The binder covers a mixed surface on a DUF402 domain-containing protein from Streptomycetaceae, where strands and loops present aromatic and charged side chains beside a partly acidic helix. The binder is a nanobody, and each chain is numbered sequentially, without an antibody numbering scheme.

Target sequence: MLKAGRQKVRYAAAVLHDDGVRIGVTAPWALPRVRDFGFVRFEPGDVFTEHYWRDRWYAVKEVRGPGGRLKGWYCDITRPAVVTDDGVCVEDLDLDLWRSADGGTVLRLDEDEFARSGLAVRDPEAAGRALGALEELEALARGGGFSALLAG

Starting nanobody: QVQLVESGGGLVQAGGSLRLSCAASRRLSNRWEVAWFRQAPGKEREFVAKIDFANDRKTYGDSVKGRFTISRDNAEYLVYLQMDSLKPEDTAVYYCAASRLKIFGPYLYADTYWGQGTQVTVSS

This is the structural model for those sequences.
């Protein structure tokens, strides 16, 4: 993952599928400790199933706890993924969305960081794409559309 | 983003006390960690103390354990460093740093923001 052209995060993940447009990977929670964000608690044994698109401005990450219980979906607003022999590379654009497993919680995250990033001035087309992508994800989250999005 | 302003530095005799404050331009919620660092002339920056706003967990550098106490105000805009039993070796510029913890997949990363520092001088 890149932010403002700099690598912030790199991790190993196992490829599940790749249809040339969408690539799905899986990786376990990497930290030895529980982290509670209020809206979700991540812990050792959690597994992230991550979907990236070469033609969409988001990633969708299904989070299952130990024993396979769905916690929810963590979504990142990104530039479209670039997939090479070395892996999946995305530029994170600060905006995130959380949907709880039961749909009772849908949260837009880090809108203040997006506003302060300067993207709207530096690249207004990308900022418009990012905001449109967030609106699309929120509509899917509230309408229960993630299963259909991820099935095909 | 956050702006941080340190205050409370000054000159104090060995064995004395000072209380440093770090004022944040926004409320520091449960996604934040705040740390104090110090740097003496010609030395590398040294970790002093850290507070995790999620669970109030506090961590101290070995050189200050038992003498320094980190805390926060109830409104979550201020972080304090109470420095007791001060020694000449504690002389440094003290910096606060706030890190906003962010999620990307199974990993956490942080954007870190720094204050400009406040001078602490401990005379013999």
């Amino acid at each position: 993952m890149l932010k403002a052209g700099r690598q912030k995060v790199r991790y190993a993940a196992a490829v599940l599928h790749d249809d040339g447009v969408r690539i799905g990977v899986t990786a376990p929670w990497a930290l030895p400790r529980v982290r509670d964000f209020g809206f979700v608690r991540f812990e050792p044994g959690d597994v992230f199933t991550e979907h990236y698109w070469r033609d969409r401005w988001y990633a969708v990450k299904e989070v299952r706890g130990p024993g396979g219980r769905l916690k929810g979906w963590y979504c990142d607003i990104t530039r479209p993924a670039v997939v090479t022999d070395d892996g999946v590379c995305v530029e994170d654009l600060d905006l995130d969305l959380w949907r709880s497993a039961d749909g009772g919680t849908v949260l837009r995250l880090d809108e203040d960081e997006f506003a302060r990033s300067g993207l709207a001035v530096r690249d207004p087309e990308a900022a418009g794409r990012a905001l449109g992508a967030l609106e699309e994800l929120e509509a899917l989250a509230r309408g229960g559309g993630f299963s259909a999005l991820l099935a095909g | 983003q956050v702006q941080l302003v340190e205050s409370g530095g000054g000159l104090v005799q060995a064995g004395g006390s000072l209380r440093l404050s770090c004022a944040a331009s926004r409320r520091l919620s449960n996604r934040w960690e705040v740390a104090w660092f110090r740097q003496a002339p010609g030395k590398e920056r040294e970790f002093v103390a850290k507070i995790d706003f999620a669970n109030d967990r506090k961590t101290y550098g070995d050189s200050v354990k038992g003498r320094f106490t980190i805390s926060r105000d109830n409104a979550e805009y201020l972080v304090y460093l109470q420095m007791d039993s001060l020694k000449p070796e504690d002389t440094a510029v003290y910096y606060c740093a706030a890190s906003r913890l962010k999620i990307f997949g199974p990993y956490l990363y942080a954007d870190t923001y720094w204050g400009q520092g406040t001078q602490v001088t401990v005379s013999s």

All structures and binding outcomes here come from computation, not measurement. Each step makes several swaps in the incumbent, the best design so far, so no outcome isolates a single swap.

## Step 1

Problem: What does L101K + D111Y + Y113F, all in CDR3, do to the starting design?

Solution: It is predicted to impair binding, and the start remains the incumbent. The variant cannot be placed reliably, so only the old contacts offer clues. Binder Asp111 forms salt bridges with target Lys3 and Lys8, which tyrosine cannot, and Lys101 may bring positive charge near target Arg35. Binder Tyr113 hardly engages the target.

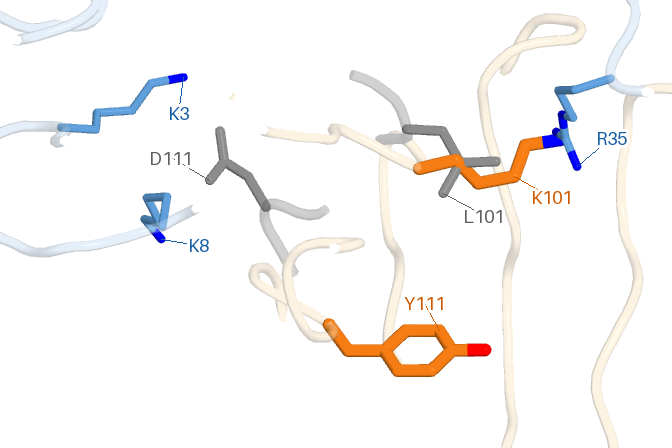
D111Y and L101K are overlaid on the earlier pose near Lys3, Lys8 and Arg35, with old side chains gray, new ones orange and target residues blue. In every panel, a dashed line is a polar contact in that particular model; the text counts only contacts that most of the models share.

## Step 2

Problem: How does R31F + F104L + Y109E, spanning CDR1 and CDR3, fare?

Solution: It comes out ahead in the prediction and becomes the incumbent. Binder position 31 trades a salt bridge with target Asp110 for packing against Phe37, Phe39, Leu109 and Asp110, plausibly burying nonpolar surface. The smaller Leu104 keeps target Met1 and adds Val9, but leaves Tyr11, Asp76 and Val90. Glu109 replaces tyrosine's broader contacts with a salt bridge to target Lys8.

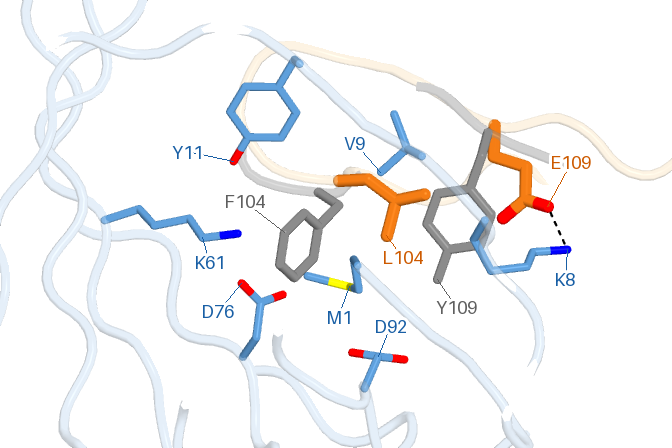
F104L and Y109E are shown with target Met1, Lys8, Val9 and Tyr11.

## Step 3

Problem: What follows from F31V + R100Y + E109F, in the same loops?

Solution: The variant scores far below the incumbent and is dropped. Its placement is uncertain. Valine probably cannot span the patch under binder Phe31, while the other swaps remove the charges that pair binder Arg100 with target Asp110 and Glu113, and binder Glu109 with target Lys8.

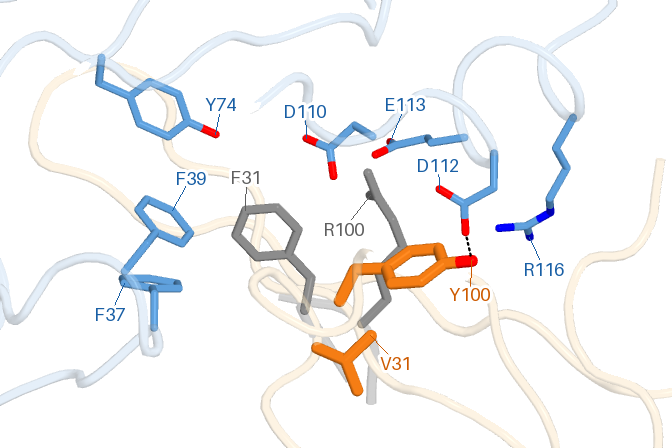
R100Y and F31V appear with target Phe37, Phe39, Asp110 and Glu113.

## Step 4

Problem: What is the effect of R27N + R57L + I103T, one swap per CDR?

Solution: The set is predicted to destabilize the complex, so the incumbent stays. Binder positions 27 and 57 make little or no contact either way. Thr103 meets target Phe37, Phe42 and Tyr74 just as isoleucine does, but a hydroxyl probably suits that aromatic pocket less well. Binder Leu108 also loses target Phe37.

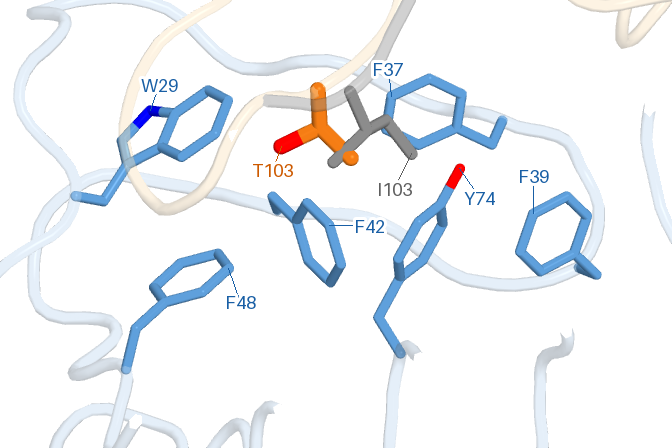
I103T is shown among target Phe37, Phe42 and Tyr74.

## Step 5

Problem: How does CDR3 respond to L101M + P106A + D111S?

Solution: The swaps are predicted to improve binding and are carried forward. Binder Ala106 keeps proline's contact with target Phe48 and its backbone hydrogen bond to Ala30, exchanges Tyr11 and Trp29 for Ala27, and adds a backbone bond to Glu50. Unlike proline, alanine has an amide hydrogen to donate, which may explain that addition.

Binder Met101 lies against target Arg35 instead of Phe37, and Ser111 gives up only a marginal contact. New hydrogen bonds also link the backbone of binder Leu104 to target Tyr11 and Lys61, and binder Asn30 to the backbone of target Phe37.

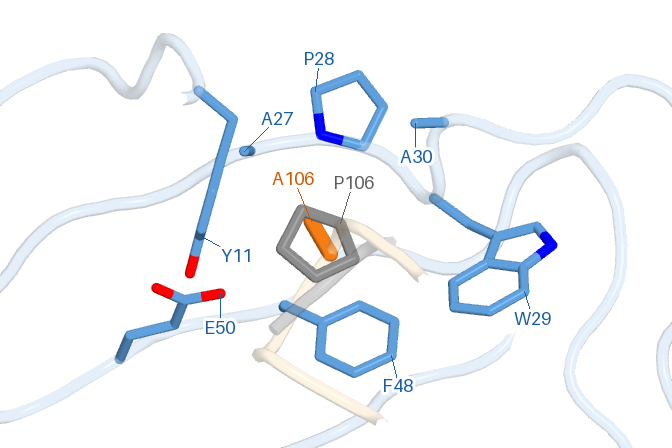
P106A is shown with target Ala27, Ala30, Phe48 and Glu50.

## Step 6

Problem: Where does N55V + K102Q + I103V, in CDR2 and CDR3, leave the design?

Solution: It comes out behind in the prediction and is set aside. Binder Lys102 forms salt bridges with target Asp92 and Asp96, whereas neutral glutamine only hydrogen-bonds to Asp92. Val55 cannot repeat asparagine's bond to the backbone of target Asp36. Val103 keeps its aromatic neighbours but may fill their pocket less fully.

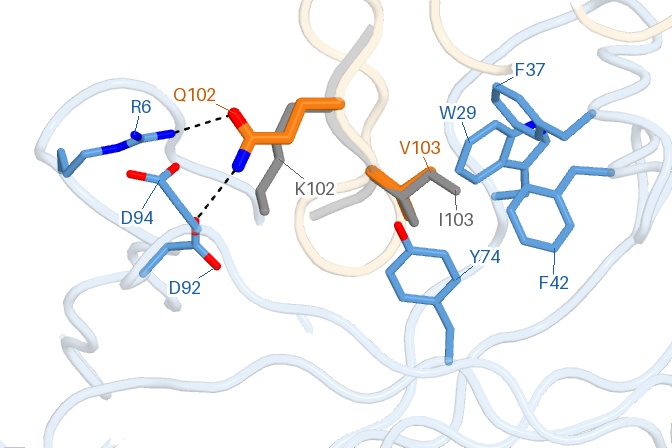
I103V and K102Q appear with target Phe37, Phe42, Tyr74 and Asp92.

## Step 7

Problem: What happens with M101E + I103F + E109Y in CDR3?

Solution: This variant scores below the incumbent, which stays. Binder Glu101 gains salt bridges with target Arg33 and Arg35, and Phe103 reaches target Trp29 and Phe48 while leaving Phe37. Tyr109 exchanges the bridge to target Lys8 for a hydrogen bond to Gln7. Binder Asn30 and Leu104 lose their bonds to target Phe37 and Lys61, suggesting that the new contacts unsettle the surrounding fit.

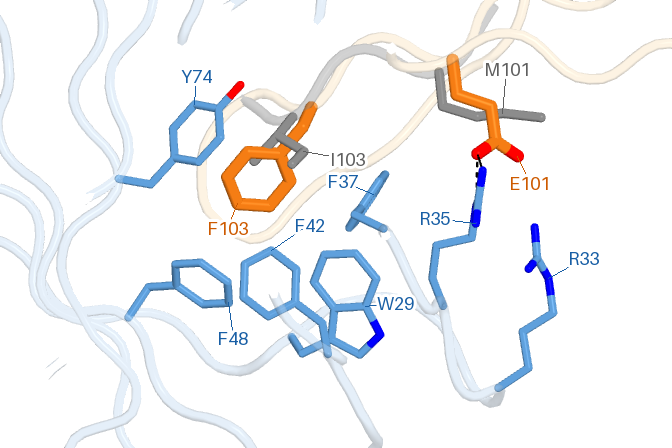
I103F and M101E are shown with target Trp29, Arg33, Arg35 and Phe48.

## Step 8

Problem: How does E33D + K102R + Y107R, in CDR1 and CDR3, compare?

Solution: It is predicted to impair binding and is not kept. Binder Asp33 preserves the salt bridge to target Arg35, and Arg107 still lies against target Val9 and Tyr11. Arg102, however, abandons target Asp92 and Asp96 for Glu113 and sits near the like-charged Lys3. Binder Leu104 loses its backbone bonds too, so conserving charge apparently need not conserve geometry.

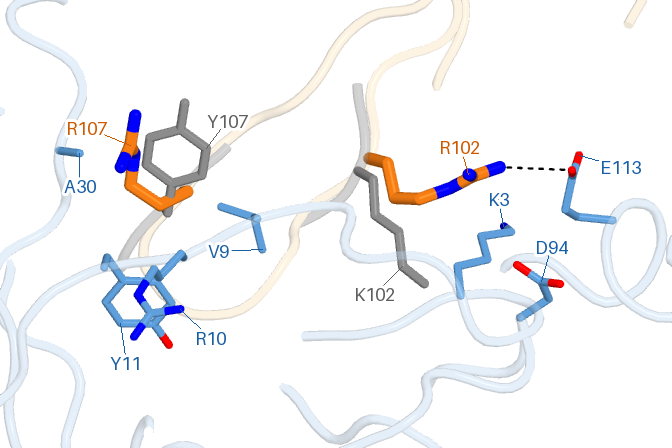
Y107R and K102R appear with target Lys3, Val9, Tyr11 and Glu113.

## Step 9

Problem: What comes of D52N + A54G + M101F, in CDR2 and CDR3?

Solution: The combination is predicted to stabilize the complex and becomes the incumbent. Binder Phe101 rests on both target Arg35 and Phe37, as suits a flat ring, where methionine meets only Arg35. Asn52 removes a negative charge beside target Asp36 and hydrogen-bonds to its backbone. These gains seem to outweigh Gly54's looser contact with target Phe37 and binder Lys102's lost bridge to target Asp96.

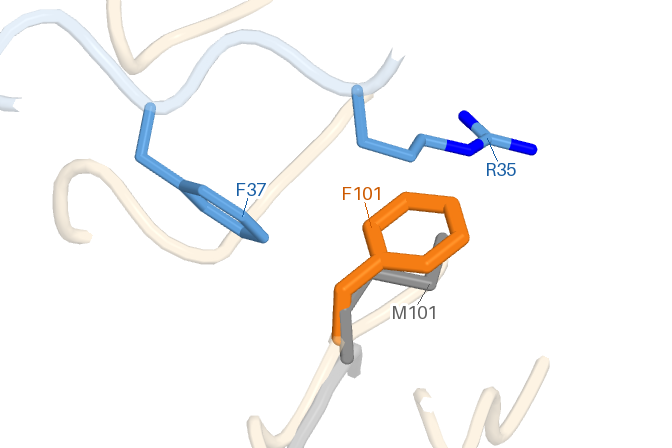
M101F is shown beside target Arg35 and Phe37.

## Step 10

Problem: How does N52G + N55A + A106G, which trims side chains in CDR2 and CDR3, fare?

Solution: It falls far behind in the prediction, leaving the incumbent in place. Both binder asparagines give up their hydrogen bonds to target Asp36. Gly106 retains the backbone bonds but has no methyl group to set against target Ala27 and Phe48. Glycine may also make the loops more flexible and costlier to order.

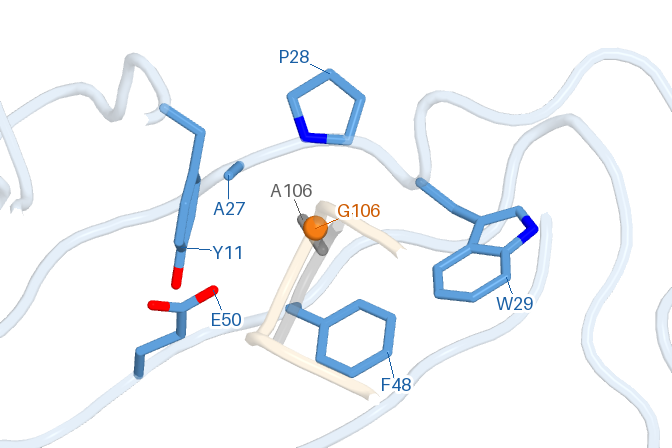
A106G is shown with target Ala27, Phe48 and Glu50.

## Step 11

Problem: What does N30G + A106G + L108F do in CDR1 and CDR3?

Solution: It is predicted to destabilize the complex greatly and is discarded. With no dependable pose, the reasons are conjecture. The glycines remove binder Asn30's side chain from target Phe37 and Phe39, and Ala106's methyl from target Ala27 and Phe48. Phenylalanine may fit poorly where binder Leu108 nestles among target Trp29, Leu31, Arg35 and Phe37.

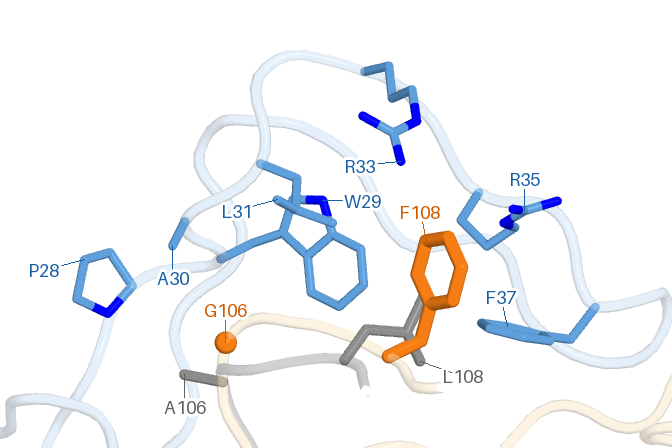
A106G and L108F appear with target Trp29, Leu31, Arg35 and Phe37.

## Step 12

Problem: What is the result of R27D + F31I + L104D, again in CDR1 and CDR3?

Solution: The variant scores far below the incumbent and is dropped. The model cannot settle where it sits. Isoleucine removes the ring at binder position 31, Asp104 would put a charge where leucine touches nonpolar target Val9, and Asp27 might repel nearby target Asp112.

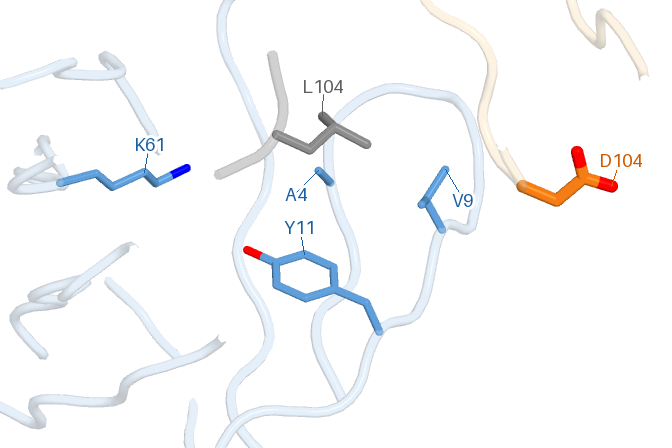
L104D is overlaid on the earlier pose with target Val9, Tyr11 and Lys61.

## Step 13

Problem: How does F31L + L104G + L108T, shrinking side chains in those loops, perform?

Solution: It is predicted to impair binding severely, and the incumbent holds. No trustworthy arrangement emerges. The likely cost is nonpolar coverage: binder Leu31 lacks the ring, Gly104 has no side chain for target Val9, and Thr108 offers less to target Trp29, Leu31 and Phe37.

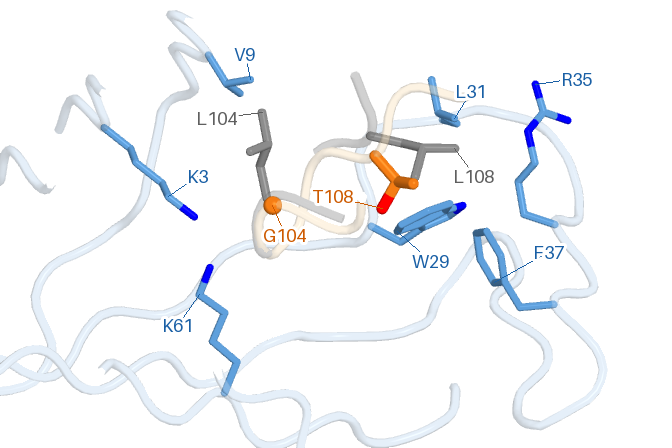
L108T and L104G appear with target Val9, Trp29, Leu31 and Phe37.

## Step 14

Problem: What about F31I + L108I + S111E, in CDR1 and CDR3?

Solution: This set comes out far behind in the prediction and is not retained. Binder Ile31 makes no lasting contact, while neighbouring Asn30 shifts from target Phe39 to Leu109 and Asp110. Ile108 keeps its nonpolar partners but loses target Arg35, as does binder Phe101. Position 111 stays unengaged. Shape therefore seems to matter beyond hydrophobicity alone.

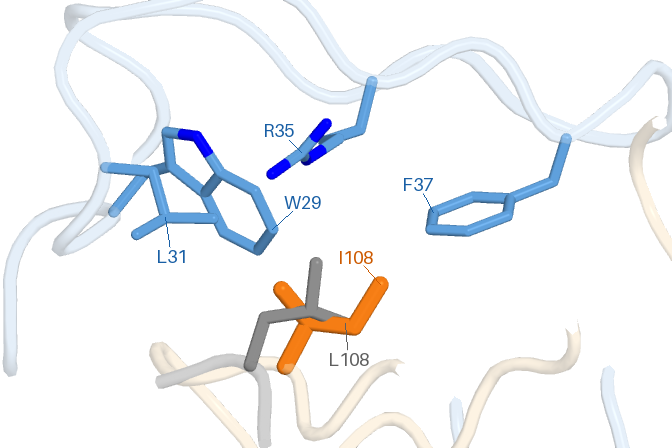
L108I is shown with target Trp29, Leu31, Arg35 and Phe37.

## Step 15

Problem: What does R100K + K102N + A106W do within CDR3?

Solution: The variant scores far below the incumbent, which is kept. Binder Lys100 preserves the bridges to target Asp110 and Glu113, so suspicion falls on the other swaps. Asn102 loses target Asp92. Trp106 touches target Trp29 and Phe48 but forfeits the backbone bonds to Ala30 and Glu50, probably because its bulk displaces the loop.

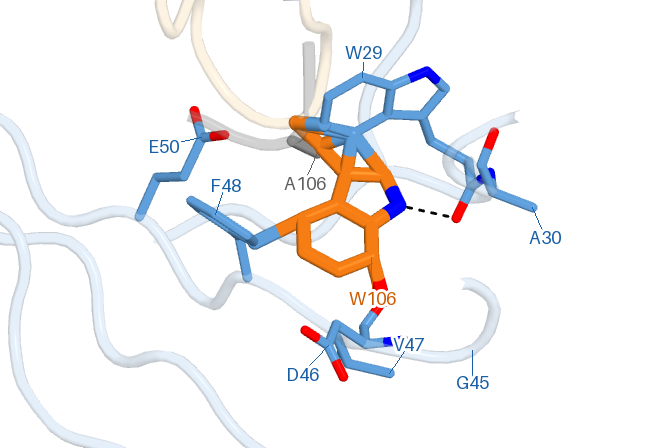
A106W is shown with target Trp29, Ala30, Phe48 and Glu50.

## Step 16

Problem: How does W32Y + R57I + S99E, one swap per CDR, compare?

Solution: It is predicted to improve binding and becomes the incumbent. Binder Tyr32 only grazes target Glu113, and positions 57 and 99 remain out of steady contact. Binder Lys102 regains its bridge to target Asp96, while binder Arg26 loses one to target Asp112. These contacts do not clearly explain the gain.

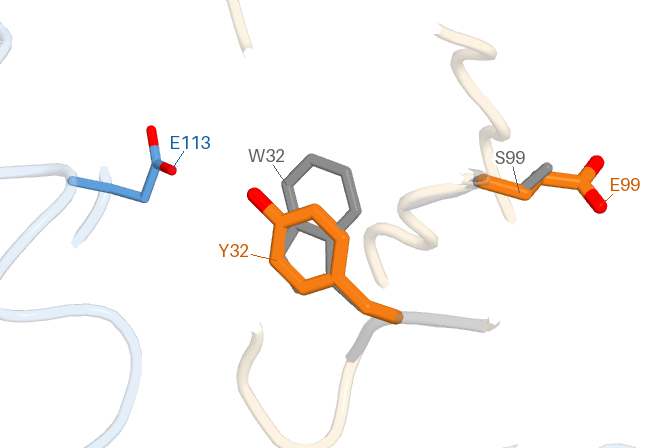
W32Y and S99E appear with target Glu113.

## What the target wants

The best design combines steps 2, 5, 9 and 16. It scores far above the start, with a confidently predicted interface.

Final nanobody: QVQLVESGGGLVQAGGSLRLSCAASRRLSNFYEVAWFRQAPGKEREFVAKINFGNDIKTYGDSVKGRFTISRDNAEYLVYLQMDSLKPEDTAVYYCAAERFKILGAYLEASTYWGQGTQVTVSS

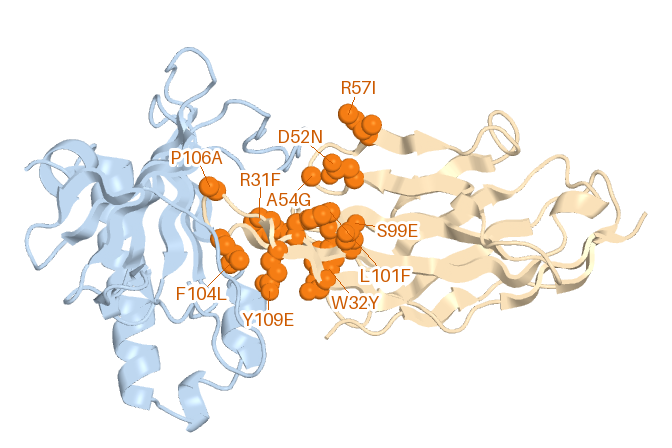
The final complex shows the target in pale blue, the binder in pale orange and side chains that differ from the start as orange spheres.

With the caution that swaps always come in groups, the predictions favor nonpolar side chains gathered around target Phe37: phenylalanine at binder positions 31 and 101, isoleucine at 103 and leucine at 108. Binder Leu104 and Tyr107 cover target Val9. At binder position 106 they favor alanine, which offers some packing while allowing backbone bonds to target Ala30 and Glu50.

Around this core, they favor binder Lys102 facing target Asp92 and Asp96, a positive charge at binder position 100 near target Asp110, and an acid at binder position 33 for target Arg35. Binder Asn30, Asn52 and Asn55 supply hydrogen bonds to target Phe37 and Asp36.

The predictions disfavor sets with aliphatic replacements for binder Phe31, charge at 101, glycine or aspartate at 104, glycine or tryptophan at 106, or any tested substitute for Lys102, Ile103 or Leu108. Added bulk or salt bridges appear to help little when they disturb the backbone hydrogen bonds.